# Fitting a nanobody to a peptidyl-tRNA hydrolase

The target is a peptidyl-tRNA hydrolase from Methanohalobium, or possibly one domain of it. Enzymes of this kind free peptides from tRNA.

Target sequence: MFEKLKNFHNKFVPSTCNHQCRQVIVYCTQSYLSHEDYVDKIDHVAKASINKANEMDYDIWCCYCYQDTVLLMCNDFSEMDELYEKAVYGVGVPASFICNKNNNMIMMAIGPAKAQIIDNLVKNFDYF

The binder is a 122-residue nanobody, numbered sequentially along its chain rather than by an antibody scheme.

Starting nanobody: QVQLQESGGGLVQAGGSLRLSCAASGNIDGIAFSGWYRQAPGKERELVAGITRSGKINYADSVKGRFTISRDNAKNTVYLQMNSLKPEDTAVYYCAVLQLIDRARFIPVWYWGQGTQVTVSS

Predicted complex (target, then binder):
């Protein structure tokens, strides 16, 4: 699912990893998918966002934050669009999405990036 | 694992009202979202109204001001009050819940009722 990077001994990382980096997955309830479709799509969207992350944030997240991941809900396609715009064009954190056949964002991954930035972006969204 | 029982559909004249109920049973811990979806013949199933665990409510634009979603946690029941009904509200109405069943895999599951027919005559 997630690639294991270089072992810990090759880099200096912070002595504490207190959820310093985080990824979020956002599901839009205005649409729905079968269980099999969720399984197939989660890896794609998460990996696409990971591949855009800077190396330091990825290393901290993967190796010292236990790939801390939070699941959120969004009820509205327009909220999905606004969140993507704020993430990528507002604060400049990695994000990727998957659309349905009508070109609406139904699933999104944001990060891994600094947890403080992520949490501020998503502070008004409901978690699972 | 979650079972949903809808009731309250039927035939009604335009301008009338109906109240749908959806009772949830089984392993209901971890339900994060409950809602009503509808499907008219030849159309895609669409969200009508939803309510999250925290109580955040969303309505489709076509039903705002006419429909009200509510929840009774003691009865594990979600209601849809439908007022000022129009012929275009004619559809099968489905209760649905979204539950996170495998947090380690980050994958939710939708559970659906069997659907209840709402028919609005002019």
């Amino acid at each position: 699912m997630f690639e294991k990077l270089k072992n810990f001994h090759n880099k200096f990382v912070p002595s504490t990893c207190n959820h310093q980096c985080r990824q979020v997955i956002v599901y839009c309830t205005q649409s729905y998918l079968s269980h099999e479709d969720y399984v197939d799509k989660i890896d794609h969207v998460a990996k696409a966002s990971i591949n855009k992350a800077n190396e330091m944030d990825y290393d901290i997240w993967c190796c010292y934050c236990y790939q801390d991941t939070v699941l959120l809900m969004c009820n509205d396609f327009s909220e999905m669009d606004e969140l993507y715009e704020k993430a990528v064009y507002g604060v400049g954190v990695p994000a990727s999405f998957i659309c349905n056949k009508n070109n609406n964002m139904i699933m999104m991954a944001i990060g891994p990036a600094k947890a403080q930035i992520i949490d501020n972006l998503v502070k008004n969204f409901d978690y699972f | 694992q979650v079972q949903l029982q809808e009731s309250g559909g039927g035939l009604v004249q335009a301008g009338g009202s109906l109240r749908l109920s959806c009772a949830a049973s089984g392993n209901i811990d971890g339900i994060a979202f409950s809602g009503w979806y509808r499907q008219a013949p030849g159309k895609e199933r669409e969200l009508v109204a939803g309510i999250t665990r925290s109580g955040k409510i969303n309505y489709a634009d076509s039903v705002k001001g006419r429909f009200t979603i509510s929840r009774d946690n003691a009865k594990n029941t979600v209601y849809l009050q439908m007022n000022s009904l129009k012929p275009e509200d004619t559809a099968v109405y489905y209760c649905a819940v979204l539950q996170l069943i495998d947090r380690a895999r980050f994958i939710p599951v939708w559970y659906w009722g069997q659907g209840t027919q709402v028919t609005v005559s002019s």

The site on the target spans strand residues Tyr27, Thr69, Leu71 and Met73, a helix face running from His35 to Ile42, and nearby loops, including the tail that ends at Phe128. All three of the nanobody's CDR loops reach it, as does part of the framework.

Every structure here is a model, and every verdict on binding comes from computation rather than measurement. Each mutant carries one substitution in the nanobody and is compared with the incumbent, the best design so far.

## 1. Thr52 to Ile

Thr52, in CDR2, lies against the target's Met73 and Asp126 and hydrogen-bonds to the aspartate. What happens when a hydrocarbon side chain takes its place?

Prediction: Affinity falls sharply, and the mutant cannot be placed reliably on the target. Isoleucine is larger and lacks a hydroxyl, so it probably crowds Asp126 while depriving it of a polar partner.

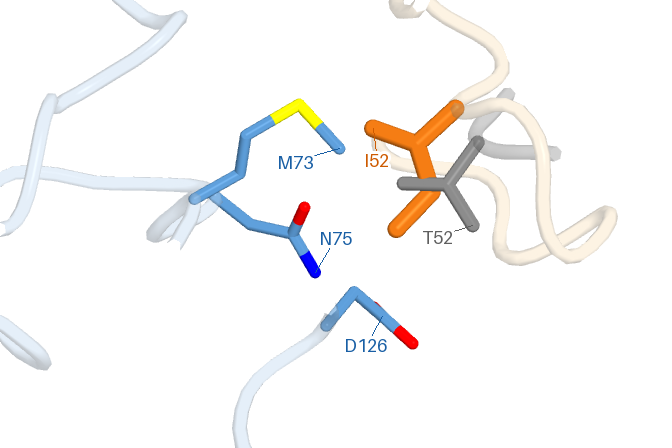
Thr52 to Ile, with the old side chain in gray, the new one in orange, and target residues Met73, Asn75 and Asp126 in blue. In every panel, a dashed line is a polar contact in that particular model; the text follows the consensus of the predictions, so the two can differ.

## 2. Phe106 to Pro

In CDR3, Phe106 rests on the target's Thr69 and Leu71, while its backbone hydrogen-bonds to the target's Tyr27. How does proline fare here?

Prediction: The computed affinity drops steeply, with no dependable binding arrangement. Proline removes the aromatic ring, restricts the backbone and has no amide hydrogen to donate. Any of these could unsettle the loop.

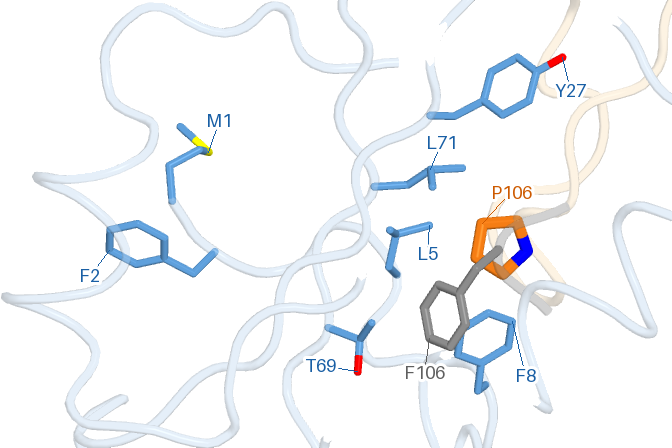
Phe106 to Pro, shown with target residues including Tyr27, Thr69 and Leu71.

## 3. Leu100 to Tyr

Leu100, also in CDR3, nestles against the target's Leu71 and Phe128. What does an aromatic ring do on this nonpolar patch?

Prediction: There is a large fall in predicted affinity, and the model finds no convincing complex. The space may suit a compact aliphatic group but not a long, rigid ring tipped with a hydroxyl.

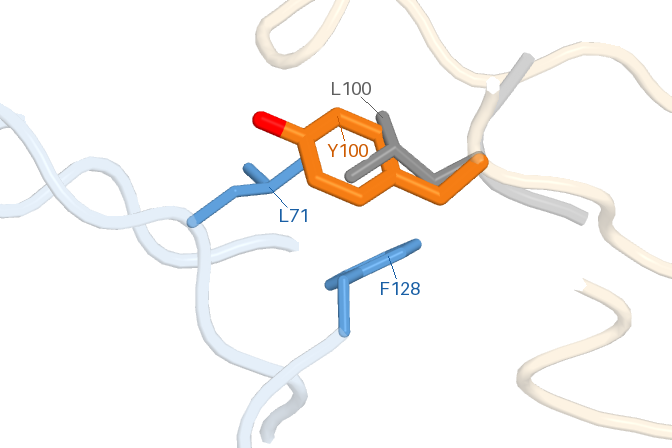
Leu100 to Tyr beside the target's Leu71 and Phe128.

## 4. Val109 to Glu

Val109 of CDR3 touches His35 on the target's helix. What follows from putting a negative charge there?

Prediction: Affinity rises, and this mutant becomes the incumbent. Glu109 stays against His35 and adds a hydrogen bond to it, a likely source of the gain, since a carboxylate pairs well with an imidazole.

Other contacts shift too. The Phe106 backbone switches from the target's Tyr27 to Tyr38, Trp110 loses its bond to that Tyr38, and framework Glu44 gains one to the target's Asn102.

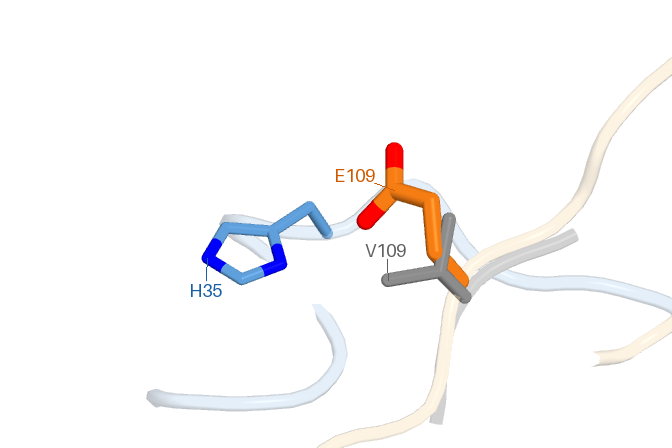
Val109 to Glu next to the target's His35.

## 5. Ala104 to Leu

Ala104 sits in CDR3 with no lasting contact to the target. Does a larger nonpolar side chain matter here?

Prediction: Modelled affinity falls. Leucine finds no steady partner either, and Glu109 loses its hydrogen bond to the target's His35. The effect may be indirect, through the shape of the loop.

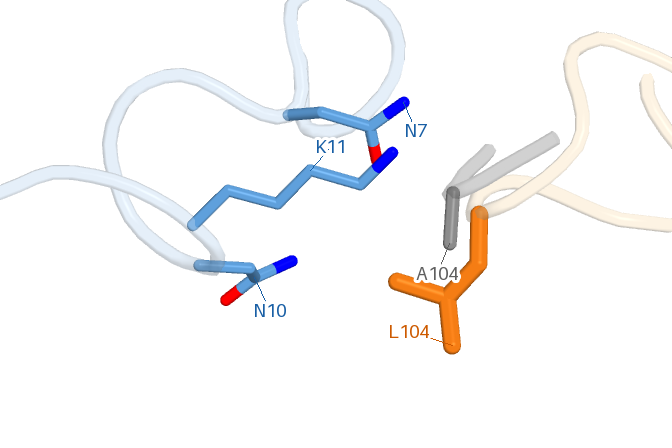
Ala104 to Leu, with the target's Asn7, Asn10 and Lys11.

## 6. Arg105 to Leu

The next residue, Arg105, also has no stable partner on the target. What comes of trading its charge for a hydrophobic group?

Prediction: The substitution lowers predicted affinity. Leu105 does reach the target's Lys6, but Glu109 no longer sits snugly against the target's His35. The new contact seems too little to offset a disturbance further along CDR3.

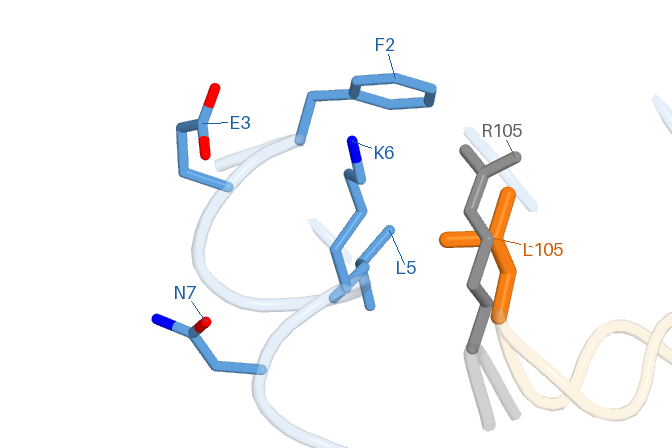
Arg105 to Leu near target residues Phe2, Glu3, Leu5, Lys6 and Asn7.

## 7. Trp110 to Phe

In the incumbent, Trp110 of CDR3 lies against the target's Tyr27 and Tyr32 and hydrogen-bonds to Tyr27. How does a smaller aromatic compare?

Prediction: Affinity falls. Phe110 still meets both tyrosines but lacks the indole NH, and the hydrogen bond disappears. Phe106 also loses its links to the target's Tyr38 and Leu71, suggesting that tryptophan helps seat the loop.

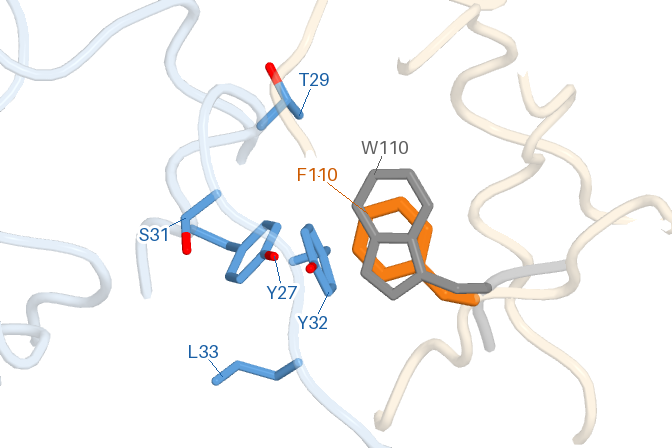
Trp110 to Phe among target residues including Tyr27 and Tyr32.

## 8. Phe106 to Gly

Phe106 still covers the target's Thr69 and Leu71, with its backbone now bonded to the target's Tyr38. What if the side chain is removed altogether?

Prediction: Down goes the computed affinity. Gly106 only grazes Tyr38 and Leu71, and the bond from Glu109 to the target's His35 is lost. As with proline, the missing ring probably leaves the strand surface uncovered, and glycine may also loosen the loop.

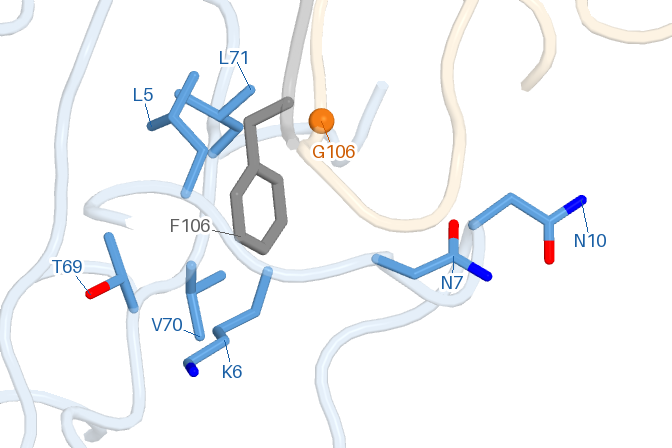
Phe106 to Gly, with target residues including Thr69, Val70 and Leu71.

## 9. Pro108 to Val

Pro108, in CDR3, contacts the target's Tyr38 and Phe128. What does valine do between these aromatic residues?

Prediction: Affinity rises, giving a new incumbent. Val108 touches the same partners, while the binder's Arg53 loses a bond to the backbone of the target's Phe128, so the contacts do not explain the gain. Perhaps valine fills the space better or lets the backbone relax.

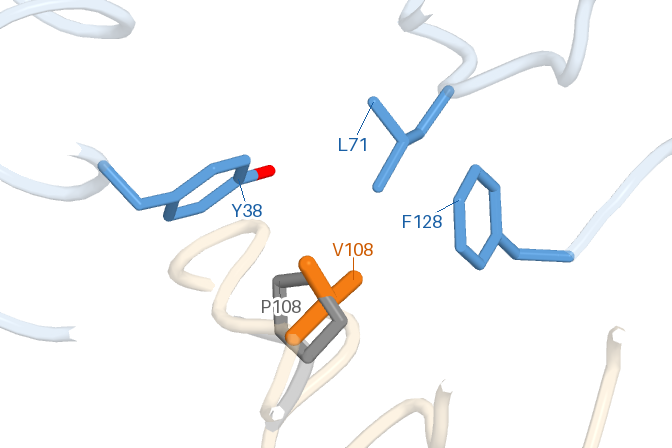
Pro108 to Val beside the target's Tyr38, Leu71 and Phe128.

## 10. Asn58 to Gln

Asn58 of CDR2 leans on the target's Asn75 and hydrogen-bonds to its backbone. Does one extra methylene make a difference?

Prediction: Modelled affinity falls, although Gln58 makes the same contacts. The cause is unclear, but a longer, more flexible side chain may cost more to hold in place.

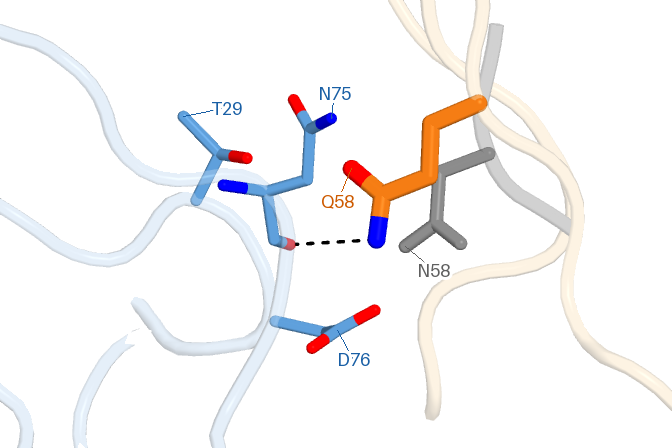
Asn58 to Gln near the target's Thr29, Asn75 and Asp76.

## 11. Arg103 to Gly

Arg103 reaches from CDR3 to hydrogen-bond with the backbone of Phe128, the target's last residue. How does the design respond to glycine here?

Prediction: The result is a fall in predicted affinity. Gly103 makes no lasting contact. The binder's Arg53 takes up a bond to the same backbone, but apparently does not make up for the lost arginine or the added flexibility.

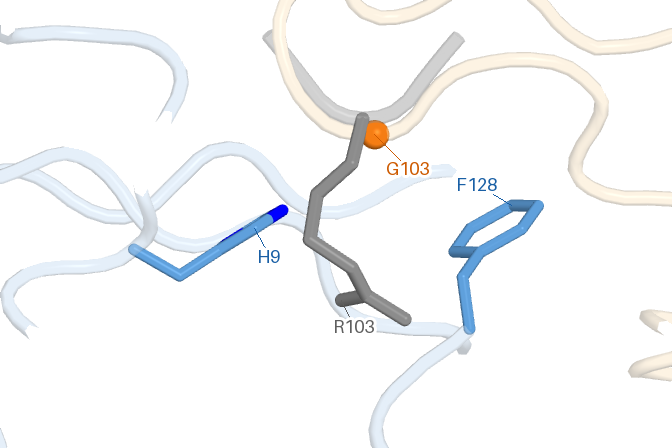
Arg103 to Gly, with the target's His9 and Phe128.

## 12. Glu109 to Met

Glu109 both touches and hydrogen-bonds to the target's His35. What about an uncharged side chain of similar length?

Prediction: Affinity falls a long way. Met109 still touches His35 but makes no hydrogen bond, and the Phe106 backbone loses its bond to the target's Tyr38. Both valine and methionine trail glutamate, which suggests that the carboxylate matters more than reach alone.

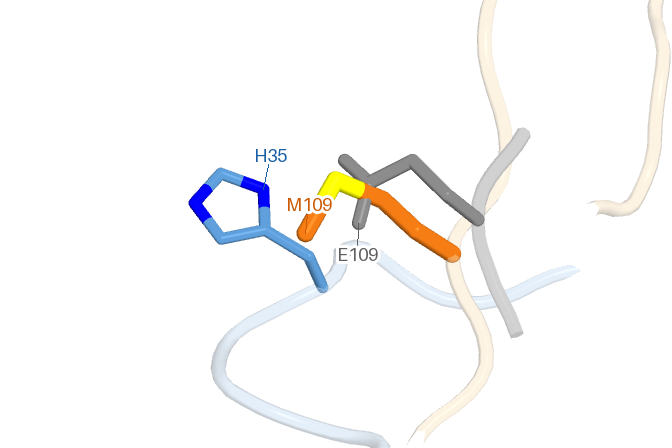
Glu109 to Met next to the target's His35.

## 13. Val108 to Lys

Val108 sits against the target's Tyr38 and Phe128. Lysine can pair with aromatic rings, but it needs room and water. What does it do here?

Prediction: Computed affinity plunges, and no trustworthy complex emerges. Proline and valine are both compact and nonpolar, so lysine is probably too long for the space, or its charge too costly to bury.

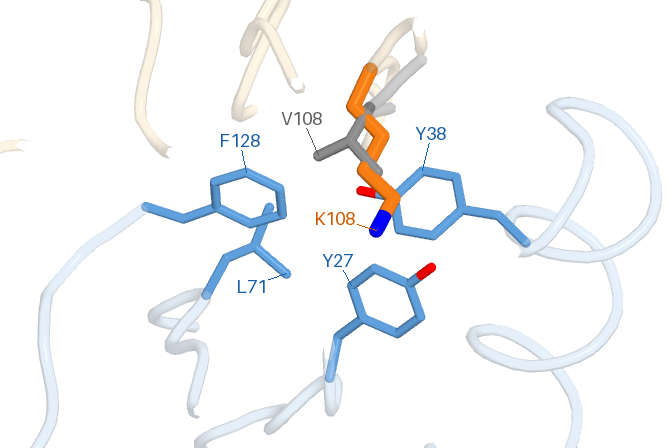
Val108 to Lys among the target's Tyr27, Tyr38, Leu71 and Phe128.

## 14. Phe106 to Ile

Phe106 keeps its contacts with the target's Thr69 and Leu71 and its backbone bond to the target's Tyr38. How does a branched aliphatic side chain compare?

Prediction: Affinity falls. Ile106 retains those contacts and even adds the target's Ile42, so the contacts alone give no explanation. With proline, glycine and isoleucine all behind phenylalanine, a broad, flat ring seems the best fit.

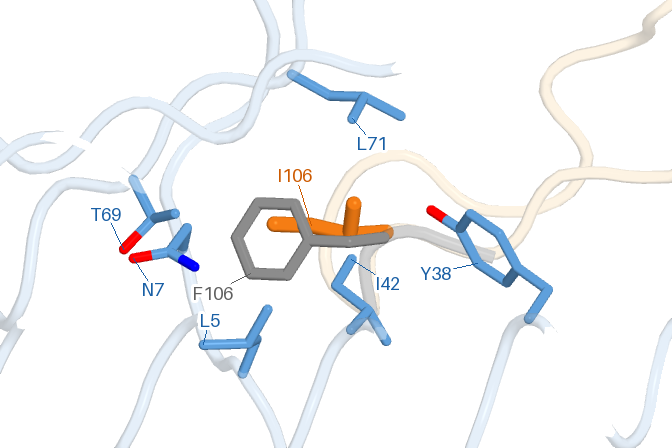
Phe106 to Ile, with target residues including Tyr38, Ile42, Thr69 and Leu71.

## 15. Ile107 to Leu

Ile107 of CDR3 only brushes His35, Tyr38 and Val39 on the target's helix. Does moving its branch point change anything?

Prediction: Modelled affinity rises, and the mutant takes over as the incumbent. Leu107 makes only light contact, with Tyr38 and Val39, and in CDR1 Phe33 replaces Ala32 against the target's Met73. None of this clearly explains the gain, though branching farther from the backbone may ease the loop's conformation.

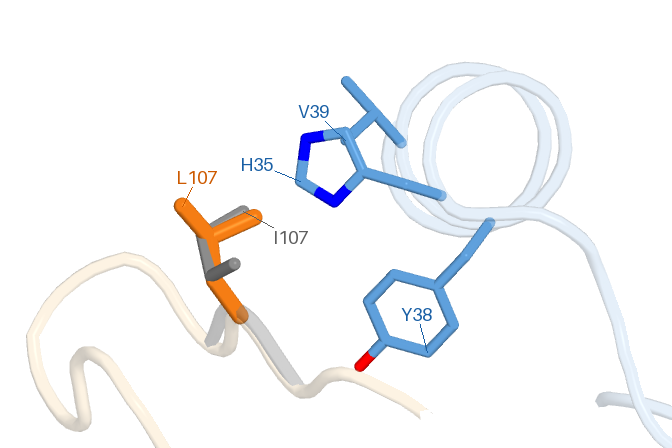
Ile107 to Leu beside the target's His35, Tyr38 and Val39.

## 16. Lys56 to Arg

In the incumbent, Lys56 of CDR2 forms a salt bridge with the target's Asp126 and a hydrogen bond to the backbone of its Asn124. What does a different positive group do?

Prediction: Affinity is essentially unchanged, and the incumbent stays. Arg56 touches Asp126 but forms its salt bridge with the target's Glu79, and the Asn124 bond goes. One acidic partner appears to be about as useful as the other.

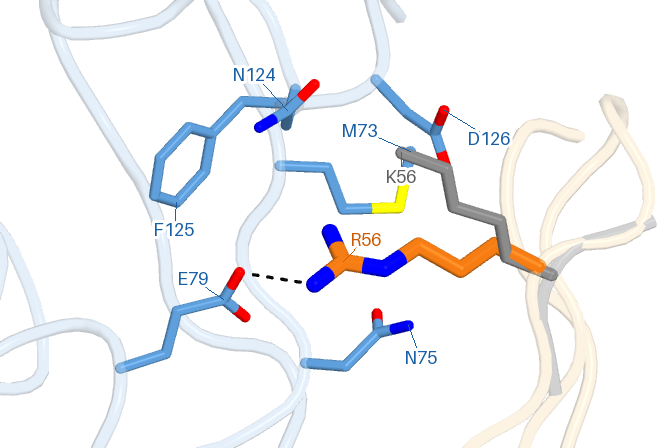
Lys56 to Arg near target residues including Glu79, Asn124 and Asp126.

## What the target wants from a binder

The best design carries three adjacent CDR3 substitutions: Ile107 to Leu, Pro108 to Val and Val109 to Glu. Its predicted affinity is far above that of the starting nanobody, and its interface is modelled with confidence.

Final nanobody: QVQLQESGGGLVQAGGSLRLSCAASGNIDGIAFSGWYRQAPGKERELVAGITRSGKINYADSVKGRFTISRDNAKNTVYLQMNSLKPEDTAVYYCAVLQLIDRARFLVEWYWGQGTQVTVSS

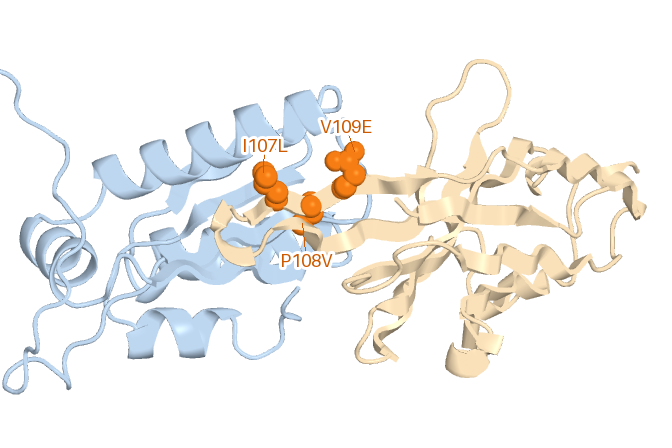
The whole final complex, with the target in pale blue, the binder in pale orange and the side chains that differ from the start as orange spheres.

In CDR3, the predictions favor compact nonpolar side chains against the target's Phe128, namely Leu100 and Val108, the latter also meeting the target's Tyr38. They favor large aromatics on either side: Phe106 over the target's Thr69 and Leu71, and Trp110 against its Tyr27 and Tyr32. Leucine is preferred to isoleucine at 107, for uncertain reasons.

The favored polar contacts are Glu109 with the target's His35, Arg103 with the backbone of its Phe128, Thr52 with its Asp126, and Asn58 with the backbone of its Asn75. Lysine and arginine serve about equally at 56. Framework Tyr37, Arg45 and Trp112 also meet the target's Tyr32, but their importance is untested.

The predictions weigh most heavily against nonpolar replacements for Thr52 or Glu109, tyrosine at 100, proline at 106 and lysine at 108. They also discourage leucine at 104 or 105, a reminder that residues with no steady target contact can still affect the interface.